# Fitting an antibody to a surface of mixed chemistry

A site that mixes oily side chains with charges of both signs poses an awkward problem: covering it displaces water, and every charge buried along the way needs a new partner. Our target, a DUF86 domain-containing protein from Methylocystaceae, presents such a site on a mostly helical surface. The binder is an antibody Fv. All structures and outcomes here are computed predictions, with no experimental measurements behind them.

Target: MRRKTPLAPVGHMLESAVLALSYVEGMSKDDFVADRRTRQAVVMNLLIIGEMAGRLARDHNEFCAKYPDAPWLKMTSMRNRIAHGYFELDLDIVWDTVNYSLPELIAFLEPIHKELLRQDSRC

Starting binder: VH: EVQLVESGGGLVQPGGSLRLSCAASGFTFSDYYIHWVRQAPGKGLEWVARIDPEVDDTRYADSVKGRFTISADTSKNTAYLQMNSLRAEDTAVYYCARSESFGIPMRSNLDYWGQGTLVTVSS VL: DIQMTQSPSSLSASVGDRVTITCRASQDLYRGRITKLAWYQQKPGKAPKLLIYWADKLQSGVPSRFSGSGSGTDFTLTISSLQPEDFATYYCQQSVETPFTFGQGTKVEIK

A model of the two together, with the target as the first chain:
């Protein structure tokens, strides 16, 4: 029976971050505010990031402890805020998160994901 | 309107204790980090501590670790700074300030500040 | 810890002058797509006020005569045409890592 690893949740977080960033490519903030479909797609990917961070914190505590500077609990909280307060979300904050926070998250996750892939291929 | 109101400053002898309060209004308290920043008379700004009220994540400057404790009561929209073992060099105006903490908190822009409360540590 | 050094410590200028203040960080402040550098204005007896965030973004409600520039470790705050109300001390701050350190400040005085 194959042992569960943080590979899948980390991979899903990275994929969702890349997708959300790609959806706003070439947009102004005014374009984003006016585009309901893009807003909904972006927010769904932020929700996925938060859900996966929650799974990592719950199921892979030792992995999360290796990266204490990463905001695992705060990302988990983001999932809850989106799920329970979607219509109260500040679109300026969502826009800034996608354009400015996600690139930092991607840069943080990419080397971790690559290492997890390397470990999985040896098994 | 966003407001941060500090209180609890005063005159205290070396080795004494004080508890500062930062009462917040006009925004969703759990969406923001609350910071304490101090300024000694005629000197520059020194960051002291911050708290994420939603997940109780705290950080401290080395100069105050072990002596100061930041806390928050989300039911009262209030942050606190418990200052123990006070020293003359702790004499300063203490400001509270906020920064956005939604989701992926890669931001520490202190966009609103209180008026400050004076702490004087003197024999 | 990341150290922040401002220059000059003080300056005198006339209303209408172009004023520049520099800030140097002991490490690169760039993370992802942003530079984690902010500028604050503080008038005597008042709390600091955010002017510029992420090195070059103007905070809402701040006059457009204020601008920020720079990258990596070297940053500049510019006031394109100094006004009487710009009499203040200016601080840069890094937000890459705790402790979120400030520069020592630059006092701007009117001649």
């Amino acid at each position: 029976m194959r042992r569960k690893t943080p590979l899948a949740p980390v991979g899903h977080m990275l994929e969702s971050a890349v997708l959300a960033l790609s959806y706003v490519e070439g947009m102004s903030k005014d374009d984003f505010v006016a585009d309901r479909r893009t807003r909904q797609a972006v927010v769904m990917n932020l929700l996925i990031i938060g859900e996966m961070a929650g799974r990592l914190a719950r199921d892979h505590n030792e992995f999360c402890a290796k990266y204490p500077d990463a905001p695992w609990l705060k990302m988990t909280s983001m999932r809850n805020r989106i799920a329970h307060g979607y219509f109260e979300l500040d679109l300026d904050i969502v826009w800034d998160t996608v354009n400015y926070s996600l690139p930092e998250l991607i840069a943080f996750l990419e080397p971790i994901h690559k290492e997890l892939l390397r470990q999985d291929s040896r098994c | 309107e966003v407001q941060l109101v500090e209180s609890g400053g005063g005159l205290v002898q070396p080795g004494g204790s004080l508890r500062l309060s930062c009462a917040a209004s006009g925004f969703t308290f759990s969406d923001y980090y609350i910071h304490w920043v101090r300024q000694a008379p005629g000197k520059g700004l020194e960051w002291v501590a911050r708290i994420d009220p939603e997940v109780d994540d705290t950080r401290y400057a080395d100069s105050v670790k072990g002596r100061f404790t930041i806390s928050a009561d989300t039911s009262k929209n209030t942050a606190y700074l418990q200052m123990n073992s006070l020293r003359a060099e702790d004499t300063a105006v203490y400001y509270c300030a906020r920064s956005e903490s939604f989701g992926i908190p890669m931001r520490s822009n202190l966009d609103y500040w209180g008026q400050g409360t004076l702490v004087t540590v003197s024999s | 810890d990341i150290q922040m050094t401002q220059s000059p410590s003080s300056l005198s200028a006339s209303v209408g002058d172009r004023v520049t203040i520099t800030c140097r960080a002991s490490q690169d402040l760039y993370r992802g797509r942003i530079t984690k550098l902010a500028w604050y204005q503080q008038k005597p007896g008042k709390a600091p006020k955010l002017l510029i965030y992420w090195a070059d973004k103007l905070q809402s409600g701040v006059p457009s005569r204020f601008s920020g520039s720079g990258s990596g470790t070297d940053f500049t705050l510019t006031i394109s045409s100094l006004q009487p109300e710009d009499f203040a001390t200016y601080y840069c701050q890094q937000s890459v890592e705790t402790p979120f350190t400030f520069g020592q400040g630059t006092k701007v005085e009117i001649k």

Numbering runs sequentially along each chain. Binder residues always carry VH or VL, and all others belong to the target.

At the start, the third heavy-chain binding loop, CDR-H3, lies against target residues including M75, M78 and I93. Acidic VH residues face K74 and R81, while VL meets Y100, P103 and E104. Each candidate is built from the best design so far, the incumbent, and compared with it.

## 1. VH R107N

Q: VH R107, in CDR-H3, only grazes target D96 and S101. How does predicted binding shift, if at all, with asparagine?

A: It shifts upward, and this candidate becomes the incumbent. VH N107 makes no lasting contact, so contacts do not explain the gain. Perhaps the long, charged arginine costs more to accommodate than it repays.

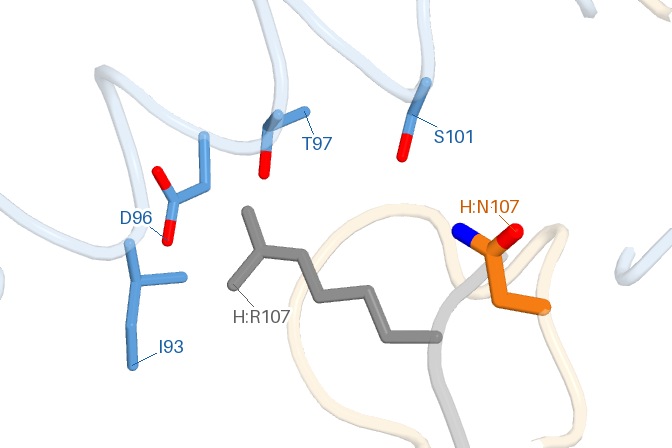
VH R107N near target D96 and S101, with the old side chain gray, the new one orange and target residues blue. Each close-up shows one of several predicted models, with close polar atoms joined by dashes; the text counts only contacts that most of the models share.

## 2. VL G32I

Q: VL G32, in CDR-L1, brushes P103, E104 and A107. A colleague wonders whether isoleucine makes binding poorer or stronger. What is your opinion?

A: Predicted binding is far poorer, so the incumbent stays. Isoleucine presses against all three residues, but VL R31 loses E104 and VH R59 loses its hydrogen bond to the P68 backbone. The loop may need glycine's small size or flexibility.

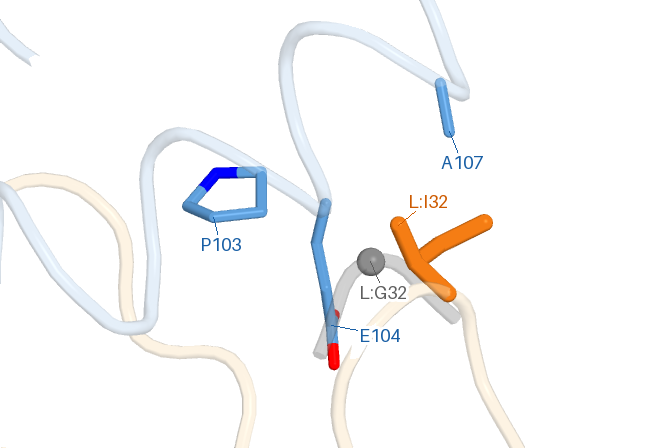
VL G32I beside target P103, E104 and A107.

## 3. VH F102P + VH I104F + VH P105G

Q: In CDR-H3, VH F102 rests on R81 and I93, VH I104 on target M75, M78, T97 and S101, and VH P105 on P71 and K74. Does replacing all three gain or lose affinity?

A: Neither: predicted affinity is about the same, and the incumbent remains. VH F104 additionally reaches I49, L102 and L105, but the backbone hydrogen bond to target S101 goes. VH P102 keeps only I93, and VH G105 just skims K74. Gains and losses may cancel.

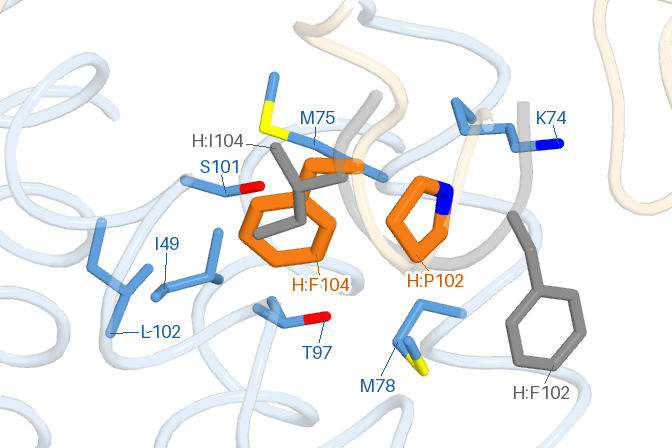
VH I104F and VH F102P with target I49, M75, M78 and L102.

## 4. VH D57S + VH I104A + VL G32S

Q: VH D57, in CDR-H2, has no stable contact, VH I104 nestles among target M75, M78, T97 and S101, and VL G32 grazes the helix around E104. In which direction do these substitutions push binding?

A: Sharply downward in the prediction, and the candidate is dropped. No reliable bound arrangement emerges, so there are no contacts to read. Alanine plausibly leaves a hydrophobic gap, though its effect is not isolated.

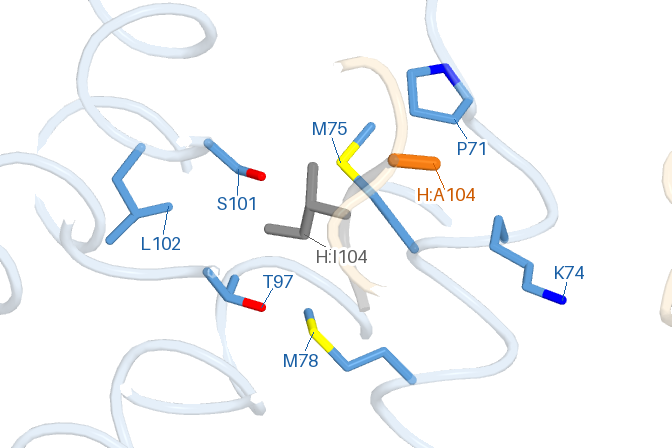
VH I104A laid onto the earlier design's pose, near target M75, M78 and T97.

## 5. VH M106F

Q: VH M106, in CDR-H3, lies against target P71, S101 and E104. Can you tell me how binding shifts with phenylalanine?

A: Predicted binding shifts upward, giving a new incumbent. The ring keeps P71 and E104 and reaches A70, L105 and F108. Elsewhere, VH N107 gains a hydrogen bond to D69, while VH F102 leaves R81. A broad, rigid ring probably fills this largely nonpolar patch better than flexible methionine.

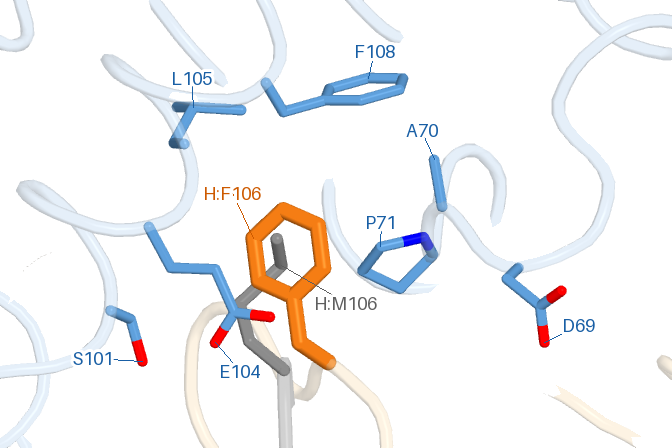
VH M106F among target A70, P71, E104, L105 and F108.

## 6. VH S30D + VH F102Y + VL E97Y

Q: VH S30, in CDR-H1, hydrogen-bonds to K74 through its backbone, VH F102 touches I93, and VL E97, in CDR-L3, skims D69. Would you tell a colleague to expect stronger, poorer or comparable binding?

A: Poorer, by the prediction, and the incumbent holds. The VH D30 backbone bonds to both K74 and R81, VH Y102 keeps I93, and VL Y97 settles against D69. These contacts do not account for the decline.

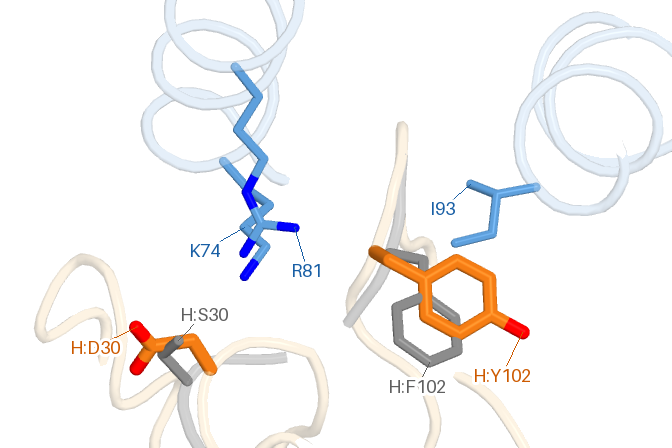
VH F102Y and VH S30D with target K74, R81 and I93.

## 7. VH G103L + VH P105G + VL E97Y

Q: VH G103 lightly touches K74, M78, I93 and T97, VH P105 rests on P71 and K74, and VL E97 skims D69. Does this candidate gain or lose affinity?

A: It gains predicted affinity, and all three substitutions carry forward. VH L103 fits against M78, R81, I93, V94 and T97, with a backbone hydrogen bond to T97. The VH G105 backbone bonds to target S101, while VL Y97 hardly engages D69. Leucine may fill empty space as glycine lets the loop settle, but no single substitution can claim the credit.

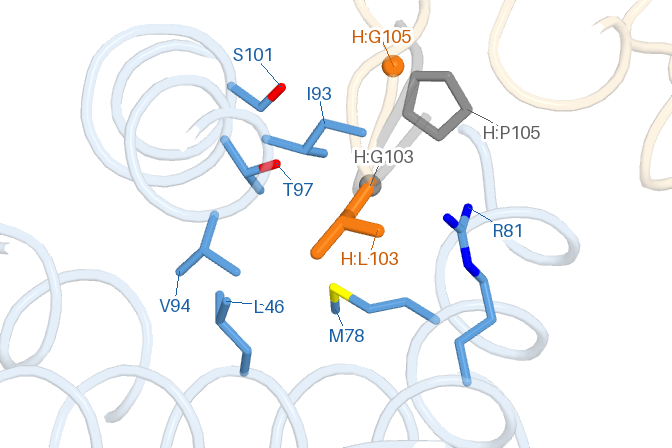
VH G103L and VH P105G with target M78, I93, V94, T97 and S101.

## 8. VH D31E + VH F102M + VH F106I

Q: VH D31 forms a salt bridge with R81, VH F102 now lies on D96, T97 and Y100, and VH F106 on target P71, S101, E104 and L105. Which way do the replacements push binding?

A: Steeply downward, as modelled, so none is kept. VH E31 retains R81 and touches I93 but nears the like-charged D90. VH M102 keeps the same partners, while VH I106 touches only Y100. The vacated patch and charge repulsion are both plausible causes.

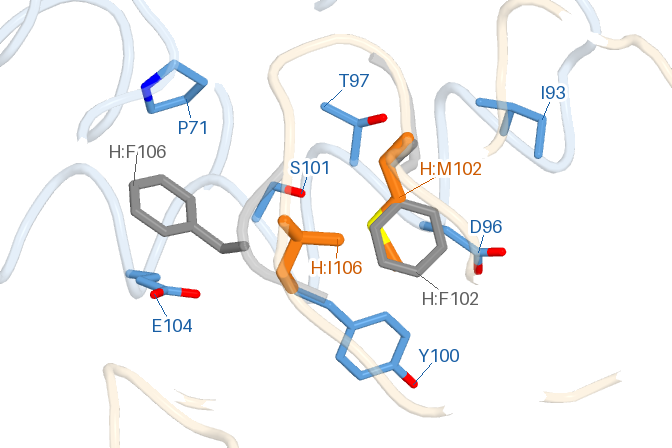
VH F102M and VH F106I with target P71, D96, Y100 and E104.

## 9. VH F106M

Q: VH F106 covers target P71, S101, E104 and L105. How does binding shift, if at all, when methionine returns to the remodelled loop?

A: Predicted binding shifts far downward, and phenylalanine stays. Methionine still reaches P71, E104 and L105, though VH V55 loses K74. With such similar partners, the difference probably lies in the ring's shape and rigidity, consistent with candidate 5.

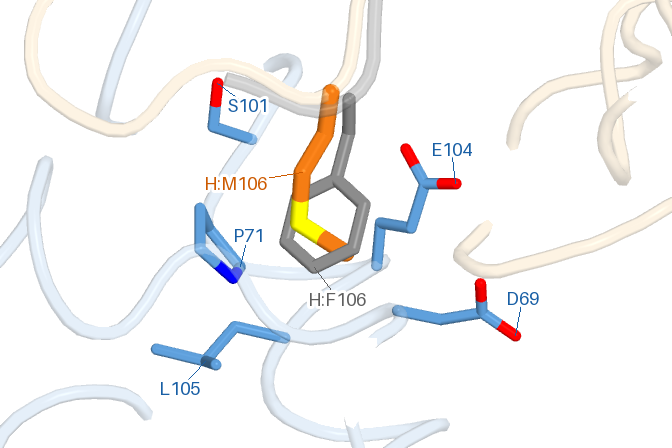
VH F106M beside target P71, E104 and L105.

## 10. VH E54D + VH L103M + VH F106Q

Q: VH E54, in CDR-H2, pairs with K74 and R81 and hydrogen-bonds to S77. VH L103 sits by M78 and V94, and VH F106 by P71 and L105. My colleague asks how this candidate compares. Your view?

A: It is predicted to bind much more poorly and is set aside. VH D54 preserves those polar links, and VH M103 keeps M78 and V94. VH Q106 has no steady partner, however, and VH I104 loses target T97 and S101. Polar glutamine at an oily patch is the likeliest suspect.

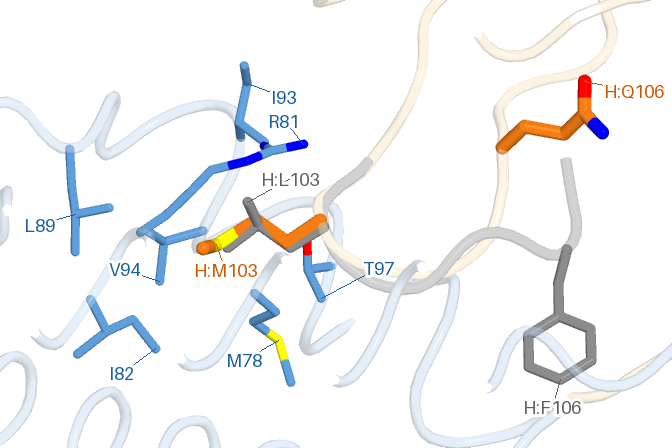
VH L103M and VH F106Q with target M78, I82, V94 and T97.

## 11. VH G105E

Q: VH G105 hydrogen-bonds to target S101 through its backbone. Does glutamate here gain or lose affinity?

A: It loses a great deal of predicted affinity, so glycine remains. Glutamate also bonds to target S101 but brings its negative charge close to E104. Repulsion, perhaps with lost backbone freedom, likely outweighs that bond.

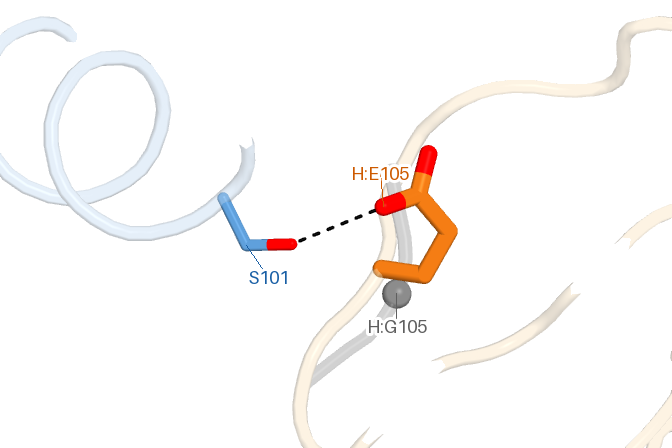
VH G105E beside target S101.

## 12. VH D52R

Q: VH D52, in CDR-H2, lies against K74 in a salt bridge. In which direction does arginine push binding?

A: Far downward in the prediction, leaving the incumbent in place. The binder repositions, with arginine touching Y100 and hydrogen-bonding to target S101, while VH E54 loses its bonds to K74, S77 and R81. A positive charge facing K74 probably disrupts the surrounding polar network.

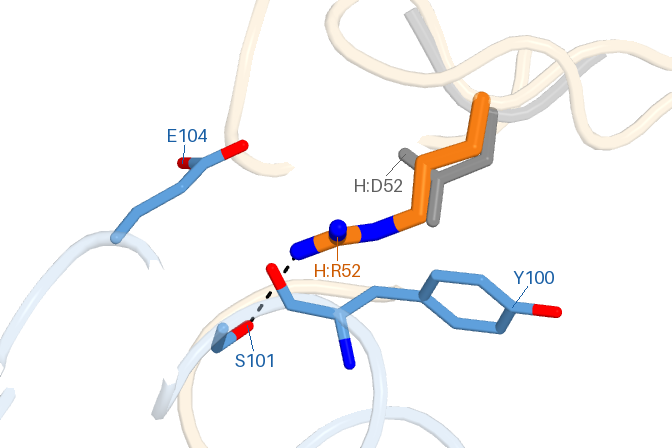
VH D52R near target Y100, S101 and E104, with the old binder laid onto the new pose.

## 13. VH S30Y

Q: VH S30 now makes only glancing contact with K74. How, if at all, does tyrosine shift binding?

A: Predicted binding doesn't shift appreciably, and serine is retained. Tyrosine leans on R81, but that contact apparently adds little, perhaps because R81 already has acidic partners.

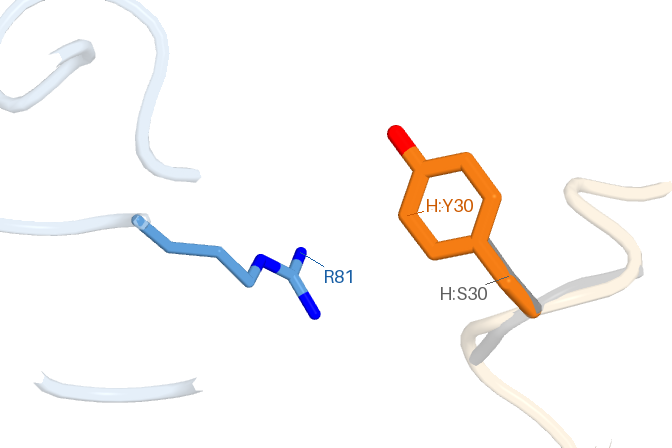
VH S30Y beside target R81.

## 14. VH F102L + VH F106Y + VL R31Y

Q: VH F102 touches D96, T97 and Y100, VH F106 covers the patch around P71 and L105, and VL R31 pairs with E104. Should my colleague expect poorer, comparable or stronger binding?

A: Far poorer, as computed, so the incumbent stands. VH L102 keeps only D96, VH Y106 finds no stable contact, and VL Y31 touches E104 without a salt bridge. The hydroxyl of VH Y106 may be hard to bury, although each substitution gives something up.

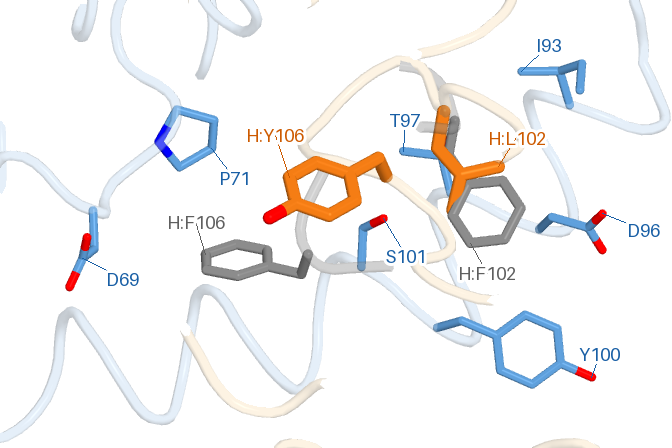
VH F102L and VH F106Y with target P71, D96, T97 and Y100.

## 15. VH F102Y + VH L103I + VL G32S

Q: VH F102 lies on D96, T97 and Y100, VH L103 has partners including M78, R81 and V94, and VL G32 brushes P103, E104 and A107. Is affinity gained or lost?

A: Much predicted affinity is lost, and nothing carries forward. VH Y102 gives up Y100 and VH I103 gives up R81. VL S32 hydrogen-bonds to the P103 backbone, but VL R31 loses its salt bridge to E104. That echoes candidate 2 and suggests, without proof, that replacing this glycine disturbs its neighbour.

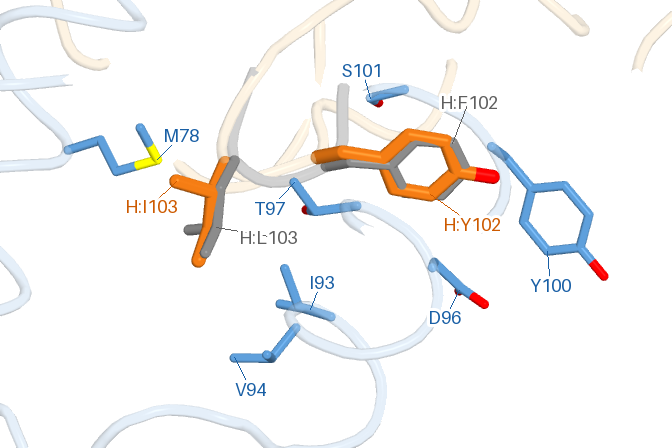
VH L103I and VH F102Y with target M78, V94, D96 and Y100.

## 16. VH D31G + VH S101H + VH F106Y

Q: VH D31 pairs with R81, VH S101 hydrogen-bonds to K74, and VH F106 occupies the patch around P71 and L105. Where do these substitutions push binding?

A: Strongly downward in the prediction, and the incumbent is unchanged. VH H101 keeps the bond to K74, but VH G31 loses R81 and VH Y106 merely grazes D69. The missing salt bridge and displaced ring probably both contribute.

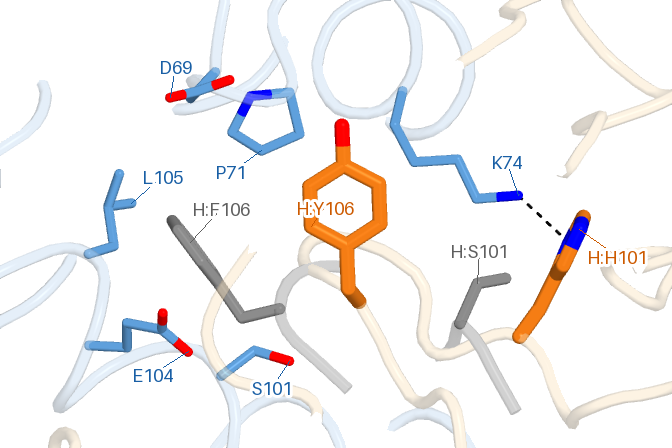
VH F106Y and VH S101H with target D69, P71, K74 and L105.

## What this target wants

The best design is candidate 7, which carries VH G103L + VH P105G + VH M106F + VH R107N + VL E97Y. It is predicted to bind far better than the start, with a confidently modelled interface.

Final binder: VH: EVQLVESGGGLVQPGGSLRLSCAASGFTFSDYYIHWVRQAPGKGLEWVARIDPEVDDTRYADSVKGRFTISADTSKNTAYLQMNSLRAEDTAVYYCARSESFLIGFNSNLDYWGQGTLVTVSS VL: DIQMTQSPSSLSASVGDRVTITCRASQDLYRGRITKLAWYQQKPGKAPKLLIYWADKLQSGVPSRFSGSGSGTDFTLTISSLQPEDFATYYCQQSVYTPFTFGQGTKVEIK

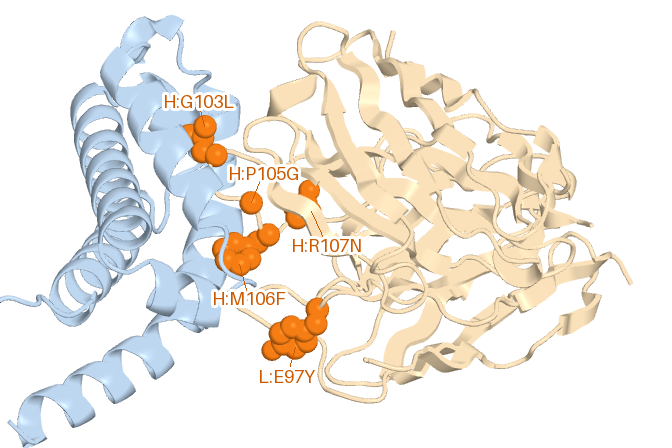
The final complex, with the target pale blue, the binder pale orange and side chains that differ from the start as orange spheres.

The predictions favor a hydrophobic CDR-H3 flanked by complementary charges. The clearest preference is phenylalanine at VH 106, against P71 and L105. Methionine is inferior in direct comparisons, and every combination containing isoleucine, glutamine or tyrosine there fares far worse. VH L103 and VH I104 supply nonpolar bulk around M78 and T97, with flexible VH G105 alongside, though the case for that arrangement comes from combined substitutions. At VH 107, asparagine is favored over arginine.

Around this core, the predictions favor acids at VH 31, 52 and 54 facing K74 and R81, bases at VL 31 and 36 facing E104, and glycine at VL 32. They argue against arginine at VH 52, glutamate at VH 105 and bulk at VL 32. Extra contact alone is a poor guide: a new side chain should suit its patch and leave the neighbouring charge pairs intact.